The target is the transcriptional regulator MraZ from Cereibacter sphaeroides.

Target sequence: MAEAFRGEYNQKVDAKARVSIPAPFRRVIEAGDPKFSGGRSSFVLVYGGDRSYVECYTISEMERIEERIRSLPMGTPKRRYLERNMITLALNMELDEDGRIVLPPKGREKLGISPDELKGGTEATFAGTLNKFQIWKADIYAAELAAEEEVLLPPGADMLSLLEETGL

Starting nanobody (VHH), numbered sequentially rather than by an antibody scheme: QVQLVETGGGLVQPGGSLKLSCAASGSTGRIALSGWYRQAPGKQRELVATMLSGGRTLSEDSVKGRFTISRDNAKNTVYLQMNSLKPEDTAVYYCNAVFFNSGGPRYWGQGTQVTVSS

Computed backbone of the complex, before any changes:
Amino acid sequence: MAEAFRGEYNQKVDAKARVSIPAPFRRVIEAGDPKFSGGRSSFVLVYGGDRSYVECYTISEMERIEERIRSLPMGTPKRRYLERNMITLALNMELDEDGRIVLPPKGREKLGISPDELKGGTEATFAGTLNKFQIWKADIYAAELAAEEEVLLPPGADMLSLLEETGL
Amino acid sequence: QVQLVETGGGLVQPGGSLKLSCAASGSTGRIALSGWYRQAPGKQRELVATMLSGGRTLSEDSVKGRFTISRDNAKNTVYLQMNSLKPEDTAVYYCNAVFFNSGGPRYWGQGTQVTVSS
Repeated sequence: MAEAFRGEYNQKVDAKARVSIPAPFRRVIEAGDPKFSGGRSSFVLVYGGDRSYVECYTISEMERIEERIRSLPMGTPKRRYLERNMITLALNMELDEDGRIVLPPKGREKLGISPDELKGGTEATFAGTLNKFQIWKADIYAAELAAEEEVLLPPGADMLSLLEETGL
Repeated sequence: QVQLVETGGGLVQPGGSLKLSCAASGSTGRIALSGWYRQAPGKQRELVATMLSGGRTLSEDSVKGRFTISRDNAKNTVYLQMNSLKPEDTAVYYCNAVFFNSGGPRYWGQGTQVTVSS
């Protein structure tokens, strides 16, 4: 019950690519780390797939995903794609004593954080989606939300109108 | 310097098809977001279709099933396949995009005319 990633948090990324994991997300990471006994917790950062963000999973959730991948027929295109994009293009991450990570170079490339933006400092958005969370460059996340809203809602429309069957 | 150039517009009969292209050039990063808009004479510019940063696409109800947005990342180019064209689709079509290396501002092309007429 308390093991779901919920909410959206903006966190500063410093010039050395350090970023704090939001406290609510740290608790979920710890709960999903079978070897956590106090101290530093771990999670998996996935930079595969054709997307502009990284997806992050608890150790336990990644183990469940791996089990499901292993159940696919060996050598099939679907299994090879998942192995490549979920397993090969992934990193084990460890939080430091202050609850921070260093965004790895492959993660920064995926998010589109340039060296100049890093030097001047930037922001990352952490977005919880139940059994995983995403990390985005904050301005790209904001632009995506704005683009999605523009398609779904006429200017000035109430968002709850989307619950109606005849909604636009 | 980023430039977006639309091509593929023209005159087509009702029921016909066109494929618009929007090529990004200059010192650009990857396209993070892209979209197609249209403006008919005397009307406000309206959204037609958008492709979100993860490749997910959304379209206006009036073009769903007829128009498809797609992307070729190797060419840094966005497409709009328009099928079953109707006279009310007549407009200037504009593409736009957000690039990773330029932050959040959208860049716009100059537009390409699409005319659907007998």

Every structure and binding effect described here is computed, and none is measured.

Round 1. Does L33I compromise binding?

Result: It doesn't; it is predicted to strengthen it, and the variant becomes the incumbent, the design on which further changes are made. In the binder's CDR1, Leu33 rests against Ala143 and Glu144 of a target helix, and Ile33 keeps both partners. The beta-branched side chain may fit this surface better, but the contacts do not explain the gain. Binder Arg30 even loses a hydrogen bond to the backbone of target Glu109.

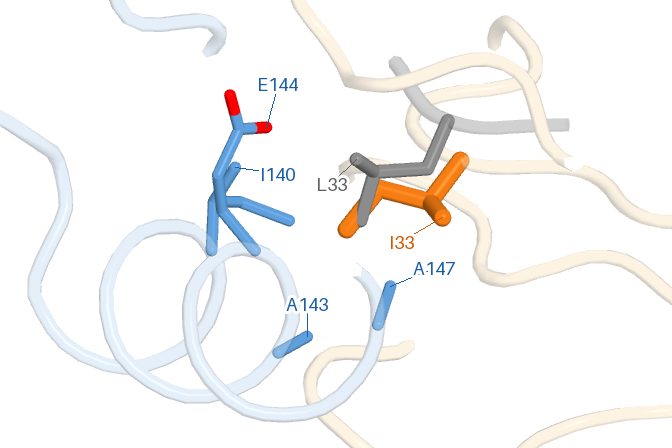
L33I, with the old side chain in gray, the new one in orange, and target Ile140, Ala143, Glu144 and Ala147 in blue. Each close-up shows one of several predicted models, with close polar atoms joined by dashes; the text goes by what most predictions agree on, which may be fewer bonds.

Round 2. Would the F100N variant outcompete the incumbent for the target?

Result: Yes, it is predicted to, and F100N is carried forward. In CDR3, Phe100 lies against target Ser52, Leu111, Gly112 and Ile140. The smaller, polar Asn100 keeps only the Gly112 contact and the hydrogen bond from its own backbone to target Lys137. Meanwhile, binder Ser53 settles against target Tyr53 and Trp136, and its hydrogen bond with target Ser52 becomes backbone to backbone. Removing the ring may let CDR2 seat more closely.

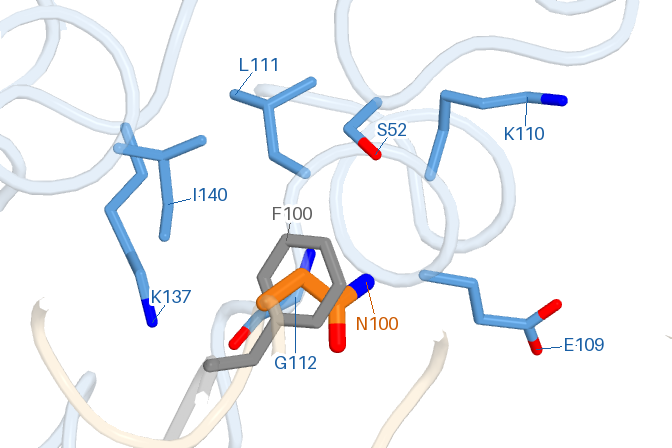
F100N, with target Ser52, Leu111, Gly112, Lys137 and Ile140.

Round 3. Does binding rise after R106E?

Result: No, predicted binding falls sharply. Arg106 in CDR3 only grazes target Ala147, yet the variant has no reliable bound arrangement. This stretch of the target carries Glu144, Glu148 and Glu150, so replacing a positive side chain with a negative one plausibly turns attraction into repulsion, which needs no close contact.

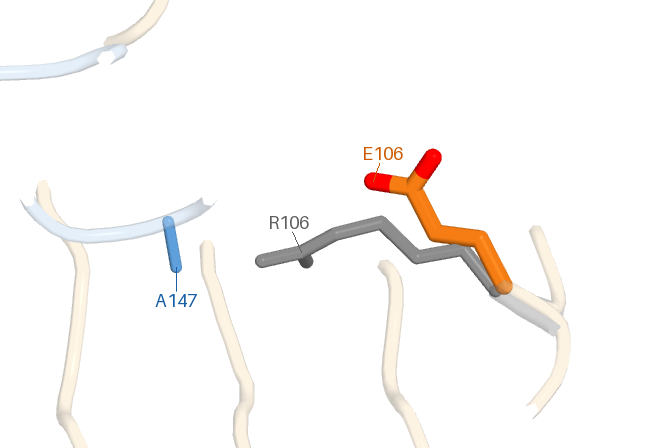
R106E overlaid on the earlier design's pose, with target Ala147.

Round 4. Is I31F worth making in the binder?

Result: Not for binding; little difference is expected, and the incumbent stays. Both Ile31 and Phe31 in CDR1 merely brush target Ser52, so the larger ring seems to find nothing to bury itself against. Elsewhere, binder Ala32 meets target Ile140, binder Ile33 reaches target Ala147, and binder Asn100 hydrogen-bonds to the backbone of target Lys110, all without a net benefit.

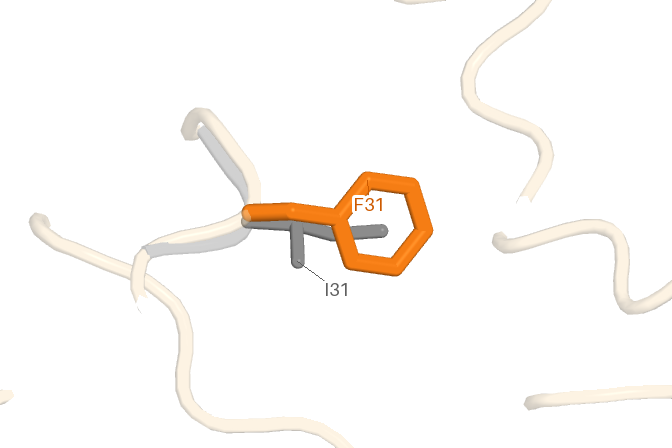
I31F, with no target residue close enough to be drawn.

Round 5. Is the R30T/G54N/V98I variant better, worse or a tie?

Result: Worse, by a wide predicted margin. The variant cannot be placed on the target with confidence. Arg30 in CDR1 forms a salt bridge with target Asp50, which threonine cannot, although it also sits near the like charge of target Lys110. Gly54 in CDR2 and Val98 in CDR3 make only glancing contacts. Lost charge or added bulk could be responsible, and the three changes cannot be separated here.

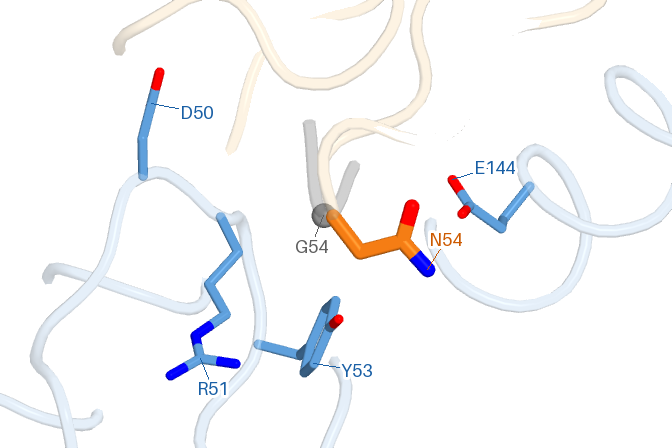
G54N overlaid on the earlier design's pose, with target Asp50, Arg51, Tyr53 and Glu144.

Round 6. Should we expect G103L to leave binding intact, or alter it?

Result: Alter it, much for the worse in the prediction. Gly103 in CDR3 skims target Lys137 and Asp139, and with leucine there no convincing complex emerges. A bulky hydrophobic group may crowd this charged spot, or the loop may need a backbone shape that glycine adopts more easily.

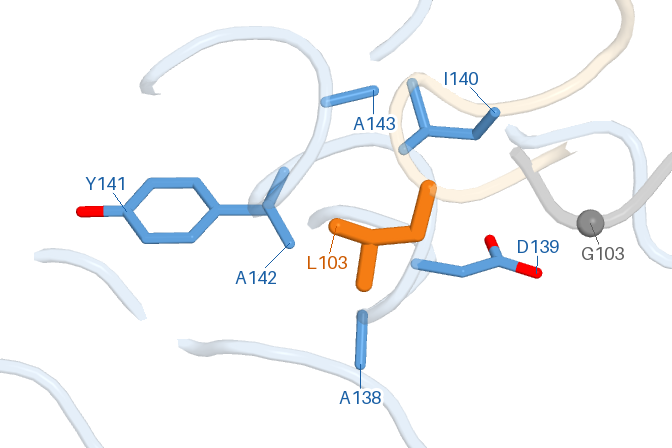
G103L overlaid on the earlier design's pose, with target Ala138 through Ala143.

Round 7. Does I33T/G55N/L58S compromise binding?

Result: Yes, predicted binding is badly compromised. There is no dependable pose to inspect, but the old contacts offer a clue. Binder Ile33 leans on target Ala143 and Glu144, and Leu58 in CDR2 on target Glu148 and Val151. Smaller, polar side chains probably weaken both patches. Gly55 in CDR2 hardly reaches target Asp50, though replacing it could still disturb the loop.

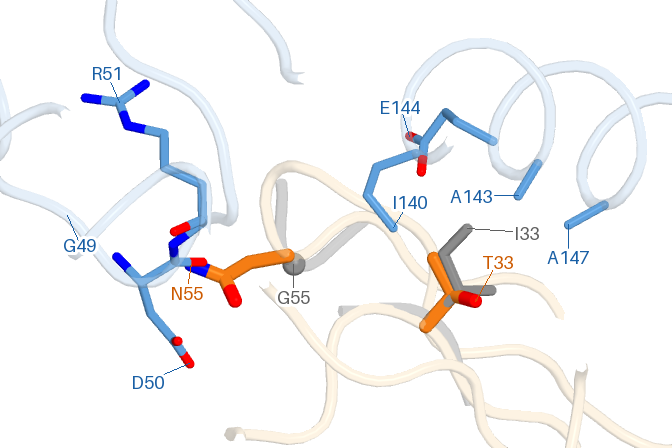
I33T/G55N overlaid on the earlier design's pose, with target Asp50, Arg51, Ala143 and Glu144.

Round 8. Would the S53Y/G54N/G103Y variant outcompete the incumbent?

Result: No, it is predicted to lose heavily. Binder Ser53 nestles against target Tyr53 and Trp136 and hydrogen-bonds with target Ser52 and Glu144, a setting that may leave no room for tyrosine. The other changes put side chains on lightly contacting glycines in CDR2 and CDR3. The variant's placement is uncertain, and any of the three could be to blame.

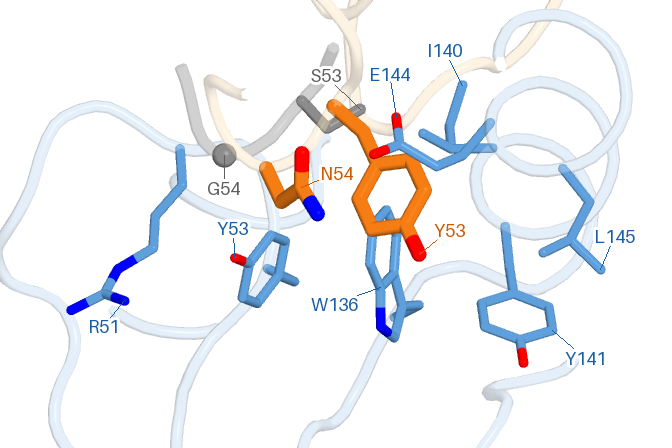
S53Y/G54N overlaid on the earlier design's pose, with target Arg51, Tyr53, Trp136 and Glu144.

Round 9. Does binding rise after S53N alone?

Result: No, it falls steeply in the prediction, leaving no trustworthy pose. Asparagine is polar like serine, but its amide places donor and acceptor groups differently from a hydroxyl. It may fail to reproduce the hydrogen bonding of binder Ser53 around target Ser52 and Glu144.

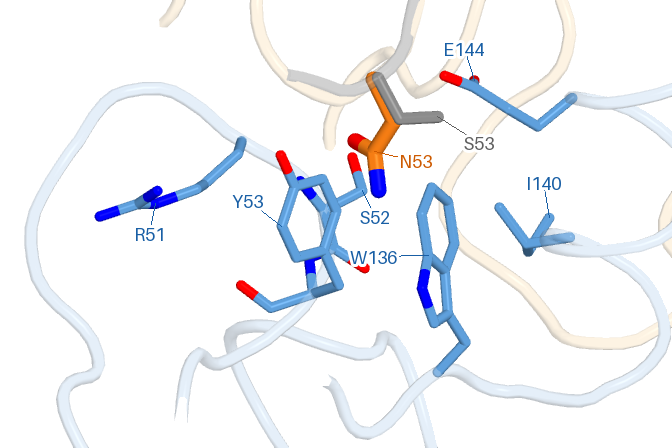
S53N overlaid on the earlier design's pose, with target Ser52, Tyr53, Trp136 and Glu144.

Round 10. How about G54K for the binder: is it worth it?

Result: Probably not; binding is predicted to drop a long way. Binder Gly54 lightly touches target Asp50, Arg51, Tyr53 and Glu144. Despite the two acidic neighbours, lysine yields no credible complex. Its long side chain may not fit, may be repelled by target Arg51, or may strain the CDR2 backbone. The result also casts suspicion on G54N in rounds 5 and 8.

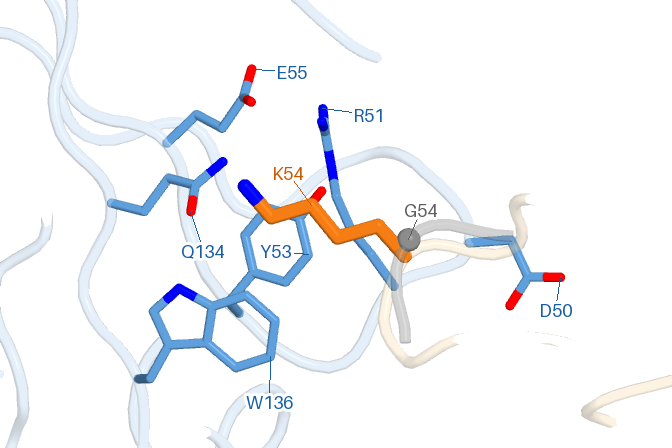
G54K overlaid on the earlier design's pose, with target Asp50, Arg51, Tyr53 and Trp136.

Round 11. Which tag fits I33L/N100V/N101G: better, worse or tie?

Result: Worse, with a large predicted loss and no settled binding mode. I33L undoes the change from round 1. In CDR3, Asn100 touches target Gly112 and bonds through its backbone to target Lys137, while Asn101 only skirts those residues. A branched valine followed by a flexible glycine might reshape the loop, but neither change is tested alone.

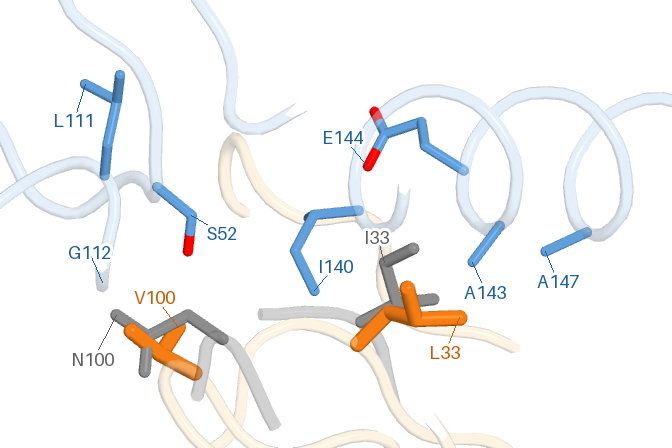
I33L/N100V, with target Leu111, Gly112, Ile140, Ala143 and Glu144.

Round 12. Should we expect I31V/L58R/N101G to preserve binding, or shift it?

Result: Shift it, and the predicted shift is strongly for the worse. Binder Ile31 and Asn101 have only marginal contacts, whereas binder Leu58 covers target Glu148 and Val151. Putting a charged group in place of that leucine is an obvious suspect. With no reliable model of the complex, however, the other two changes cannot be excused.

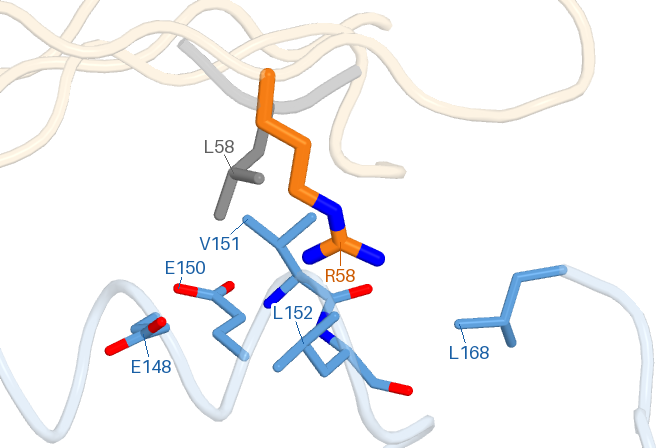
L58R overlaid on the earlier design's pose, with target Glu148, Glu150 and Val151.

Round 13. Is binding compromised by L52K/R56H/F99D?

Result: Yes, severely, according to the prediction, and no clear pose remains. In CDR2, Leu52 lies along target Glu144, Ala147 and Glu148, and Arg56 forms a salt bridge with that same Glu148. Lysine may pack less well, and the shorter, mostly neutral histidine is unlikely to keep the bridge. F99D adds a negative charge in CDR3, where phenylalanine grazes target Ile140. Each could contribute.

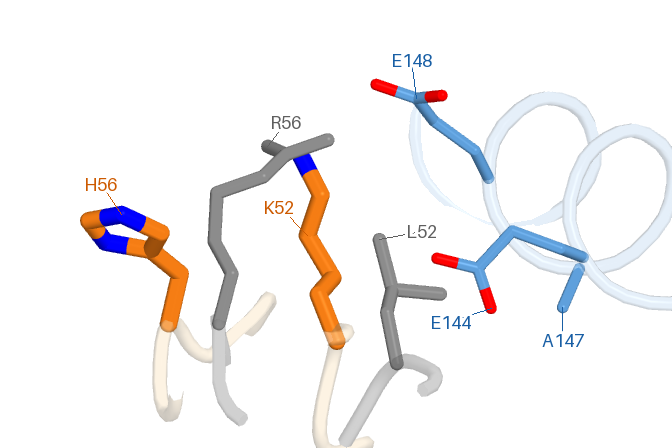
L52K/R56H overlaid on the earlier design's pose, with target Glu144, Ala147 and Glu148.

Round 14. Would R30Q/I33Y/F99V beat the incumbent to the target?

Result: No, it is expected to lose by a long way. Glutamine cannot keep the salt bridge from binder Arg30 to target Asp50. Tyrosine may be too large where binder Ile33 meets the target helix, and F99V shrinks a CDR3 residue at the fringe of the interface. These remain guesses, since the variant has no well-defined position on the target.

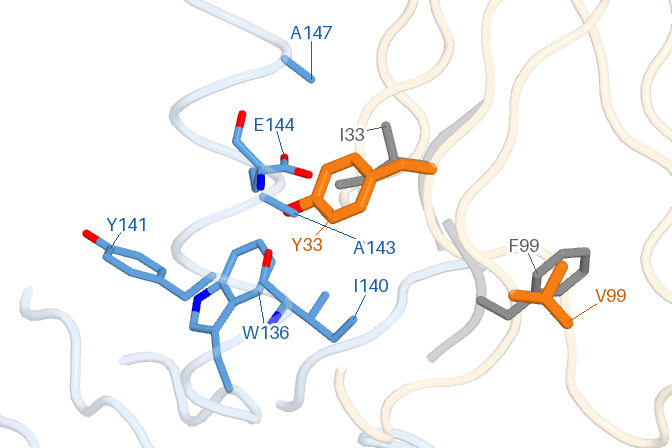
I33Y/F99V overlaid on the earlier design's pose, with target Ile140, Ala143, Glu144 and Ala147.

Round 15. Does binding rise after L58R on its own?

Result: No, predicted binding falls. Binder Arg58 hydrogen-bonds to the backbone of target Ala147 and Glu149 and lies against Glu148 and Glu149, but gives up leucine's contact with target Val151. The binder's framework residues Tyr37 and Leu47 also lose their hold on target Glu150. The new polar contacts apparently do not repay the lost ones. The drop is smaller than in round 12, suggesting that the accompanying changes there add to the damage.

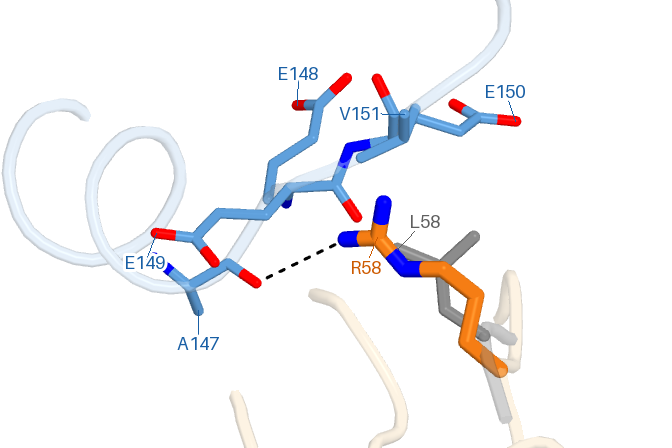
L58R, with target Ala147 through Val151.

Round 16. Is S53D/N101D/P105Q worth making?

Result: Probably, yes. A gain in binding is predicted, and all three changes join the incumbent. Binder Asp53 keeps the packing with target Tyr53 and Trp136 and the bond from its backbone to target Glu144. It gives up serine's side-chain bond to Glu144 and the backbone-to-backbone bond with target Ser52. In exchange, it rests against target Arg51 and Ser52 and hydrogen-bonds to both the backbone and side chain of Ser52.

The similarly sized asparagine fares badly in round 9, so a negative, hydrogen-bond-accepting group may be what suits this spot beside target Arg51. In CDR3, Asp101 now sits against target Gly112, Asn100 bonds to the backbone of target Lys110, and position 105 makes no lasting contact before or after. No single change can be given the credit.

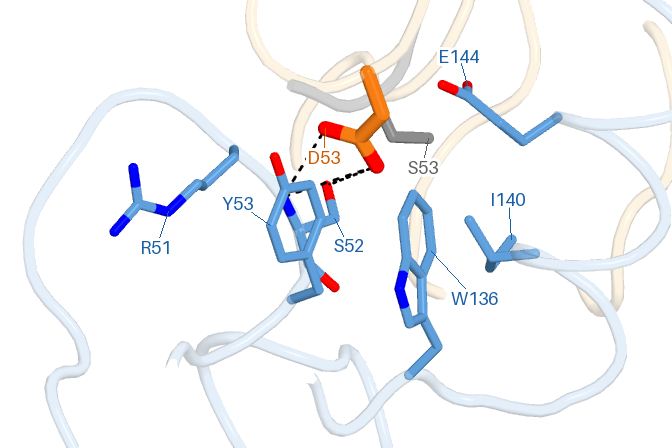
S53D, with target Arg51, Ser52, Tyr53, Trp136 and Glu144.

Round 17. Is the S59T variant better, worse or a tie?

Result: A predicted tie, so the incumbent keeps Ser59. This CDR2 serine scarcely reaches target Val151, and threonine makes no consistent contact. An extra methyl group at the edge of the interface seems to matter little.

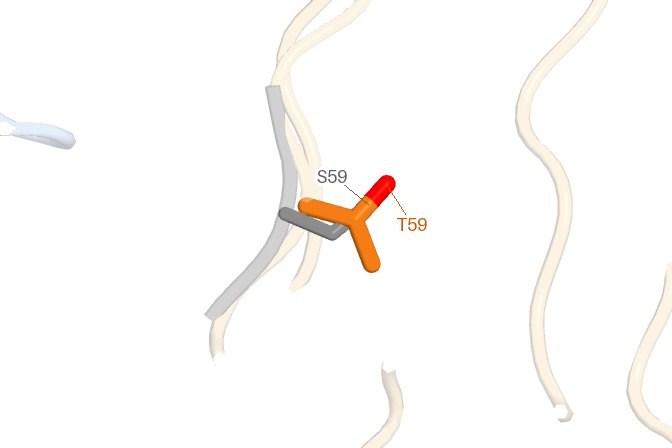
S59T, with no target residue near enough to be drawn.

Round 18. Should we expect R30S/A32P/R56K to leave binding intact, or alter it?

Result: Alter it, with a large predicted loss. In CDR1, Arg30 rests on target Arg51, whereas Ser30 only brushes target Ser52. In CDR2, Lys56 keeps the positive charge but loses arginine's salt bridge to target Glu148, perhaps for lack of reach. CDR3 also loses packing with target Leu111 and Gly112. Closer contacts from binder Pro32 to target Ile140 and binder Thr50 to target Val151 apparently fail to compensate.

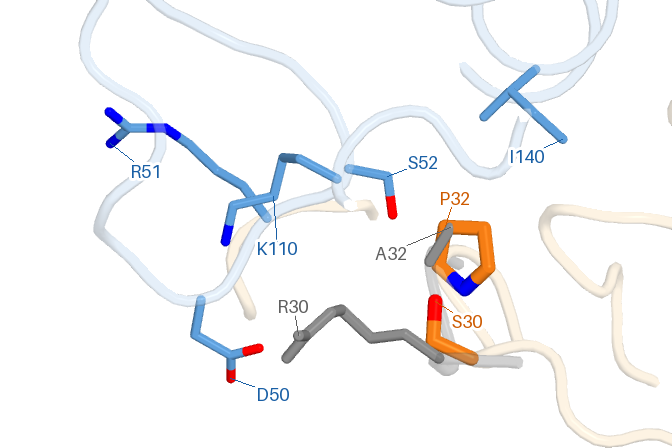
R30S/A32P, with target Asp50, Arg51, Ser52, Lys110 and Ile140.

The best design overall comes from round 16 and carries L33I/S53D/F100N/N101D/P105Q. It is predicted to bind far better than the starting nanobody, with moderate confidence in the modelled interface.

Final sequence: QVQLVETGGGLVQPGGSLKLSCAASGSTGRIAISGWYRQAPGKQRELVATMLDGGRTLSEDSVKGRFTISRDNAKNTVYLQMNSLKPEDTAVYYCNAVFNDSGGQRYWGQGTQVTVSS

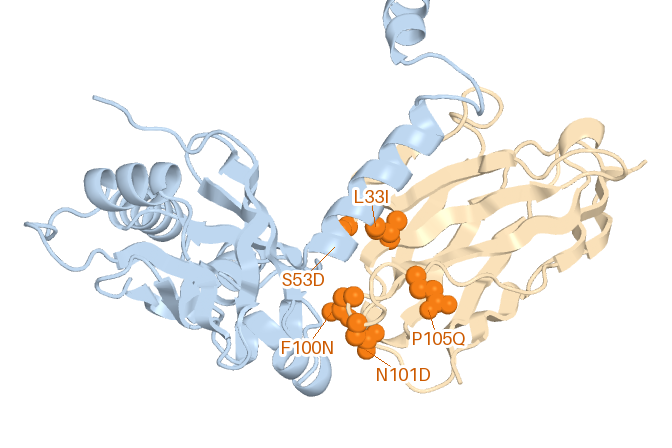
The whole final complex, with the target in pale blue, the binder in pale orange, and side chains that differ from the start as orange spheres.

What does MraZ want from a binder? Along the target's acidic, largely helical stretch from Ala143 to Val151, the predictions favor medium-sized aliphatic side chains: binder Ile33, Leu47, Leu52 and Leu58. Around them, they favor partners for the target's carboxylates. Binder Arg56 pairs with target Glu148, binder Arg106 and Tyr37 with target Glu150, and the binder's framework Arg71 and Asn73 with target Asp50, although no round varies the framework.

At the target loop from Arg51 to Tyr53, the predictions favor aspartate or serine at binder position 53, followed by glycine. Near target Lys110 to Gly112, they favor asparagine over phenylalanine at binder position 100, with aspartate accommodated at 101.

On the binder, the predictions argue against a negative charge at 106, asparagine at 53, arginine at 58, and large side chains in place of Gly54 or Gly103. Replacing Arg30, Leu52 or Arg56 also looks risky, though that evidence comes only from combined changes. Light contact is no guarantee that a position is free to vary: binder positions 31 and 59 tolerate the single changes tried, while 54, 103 and 106 do not.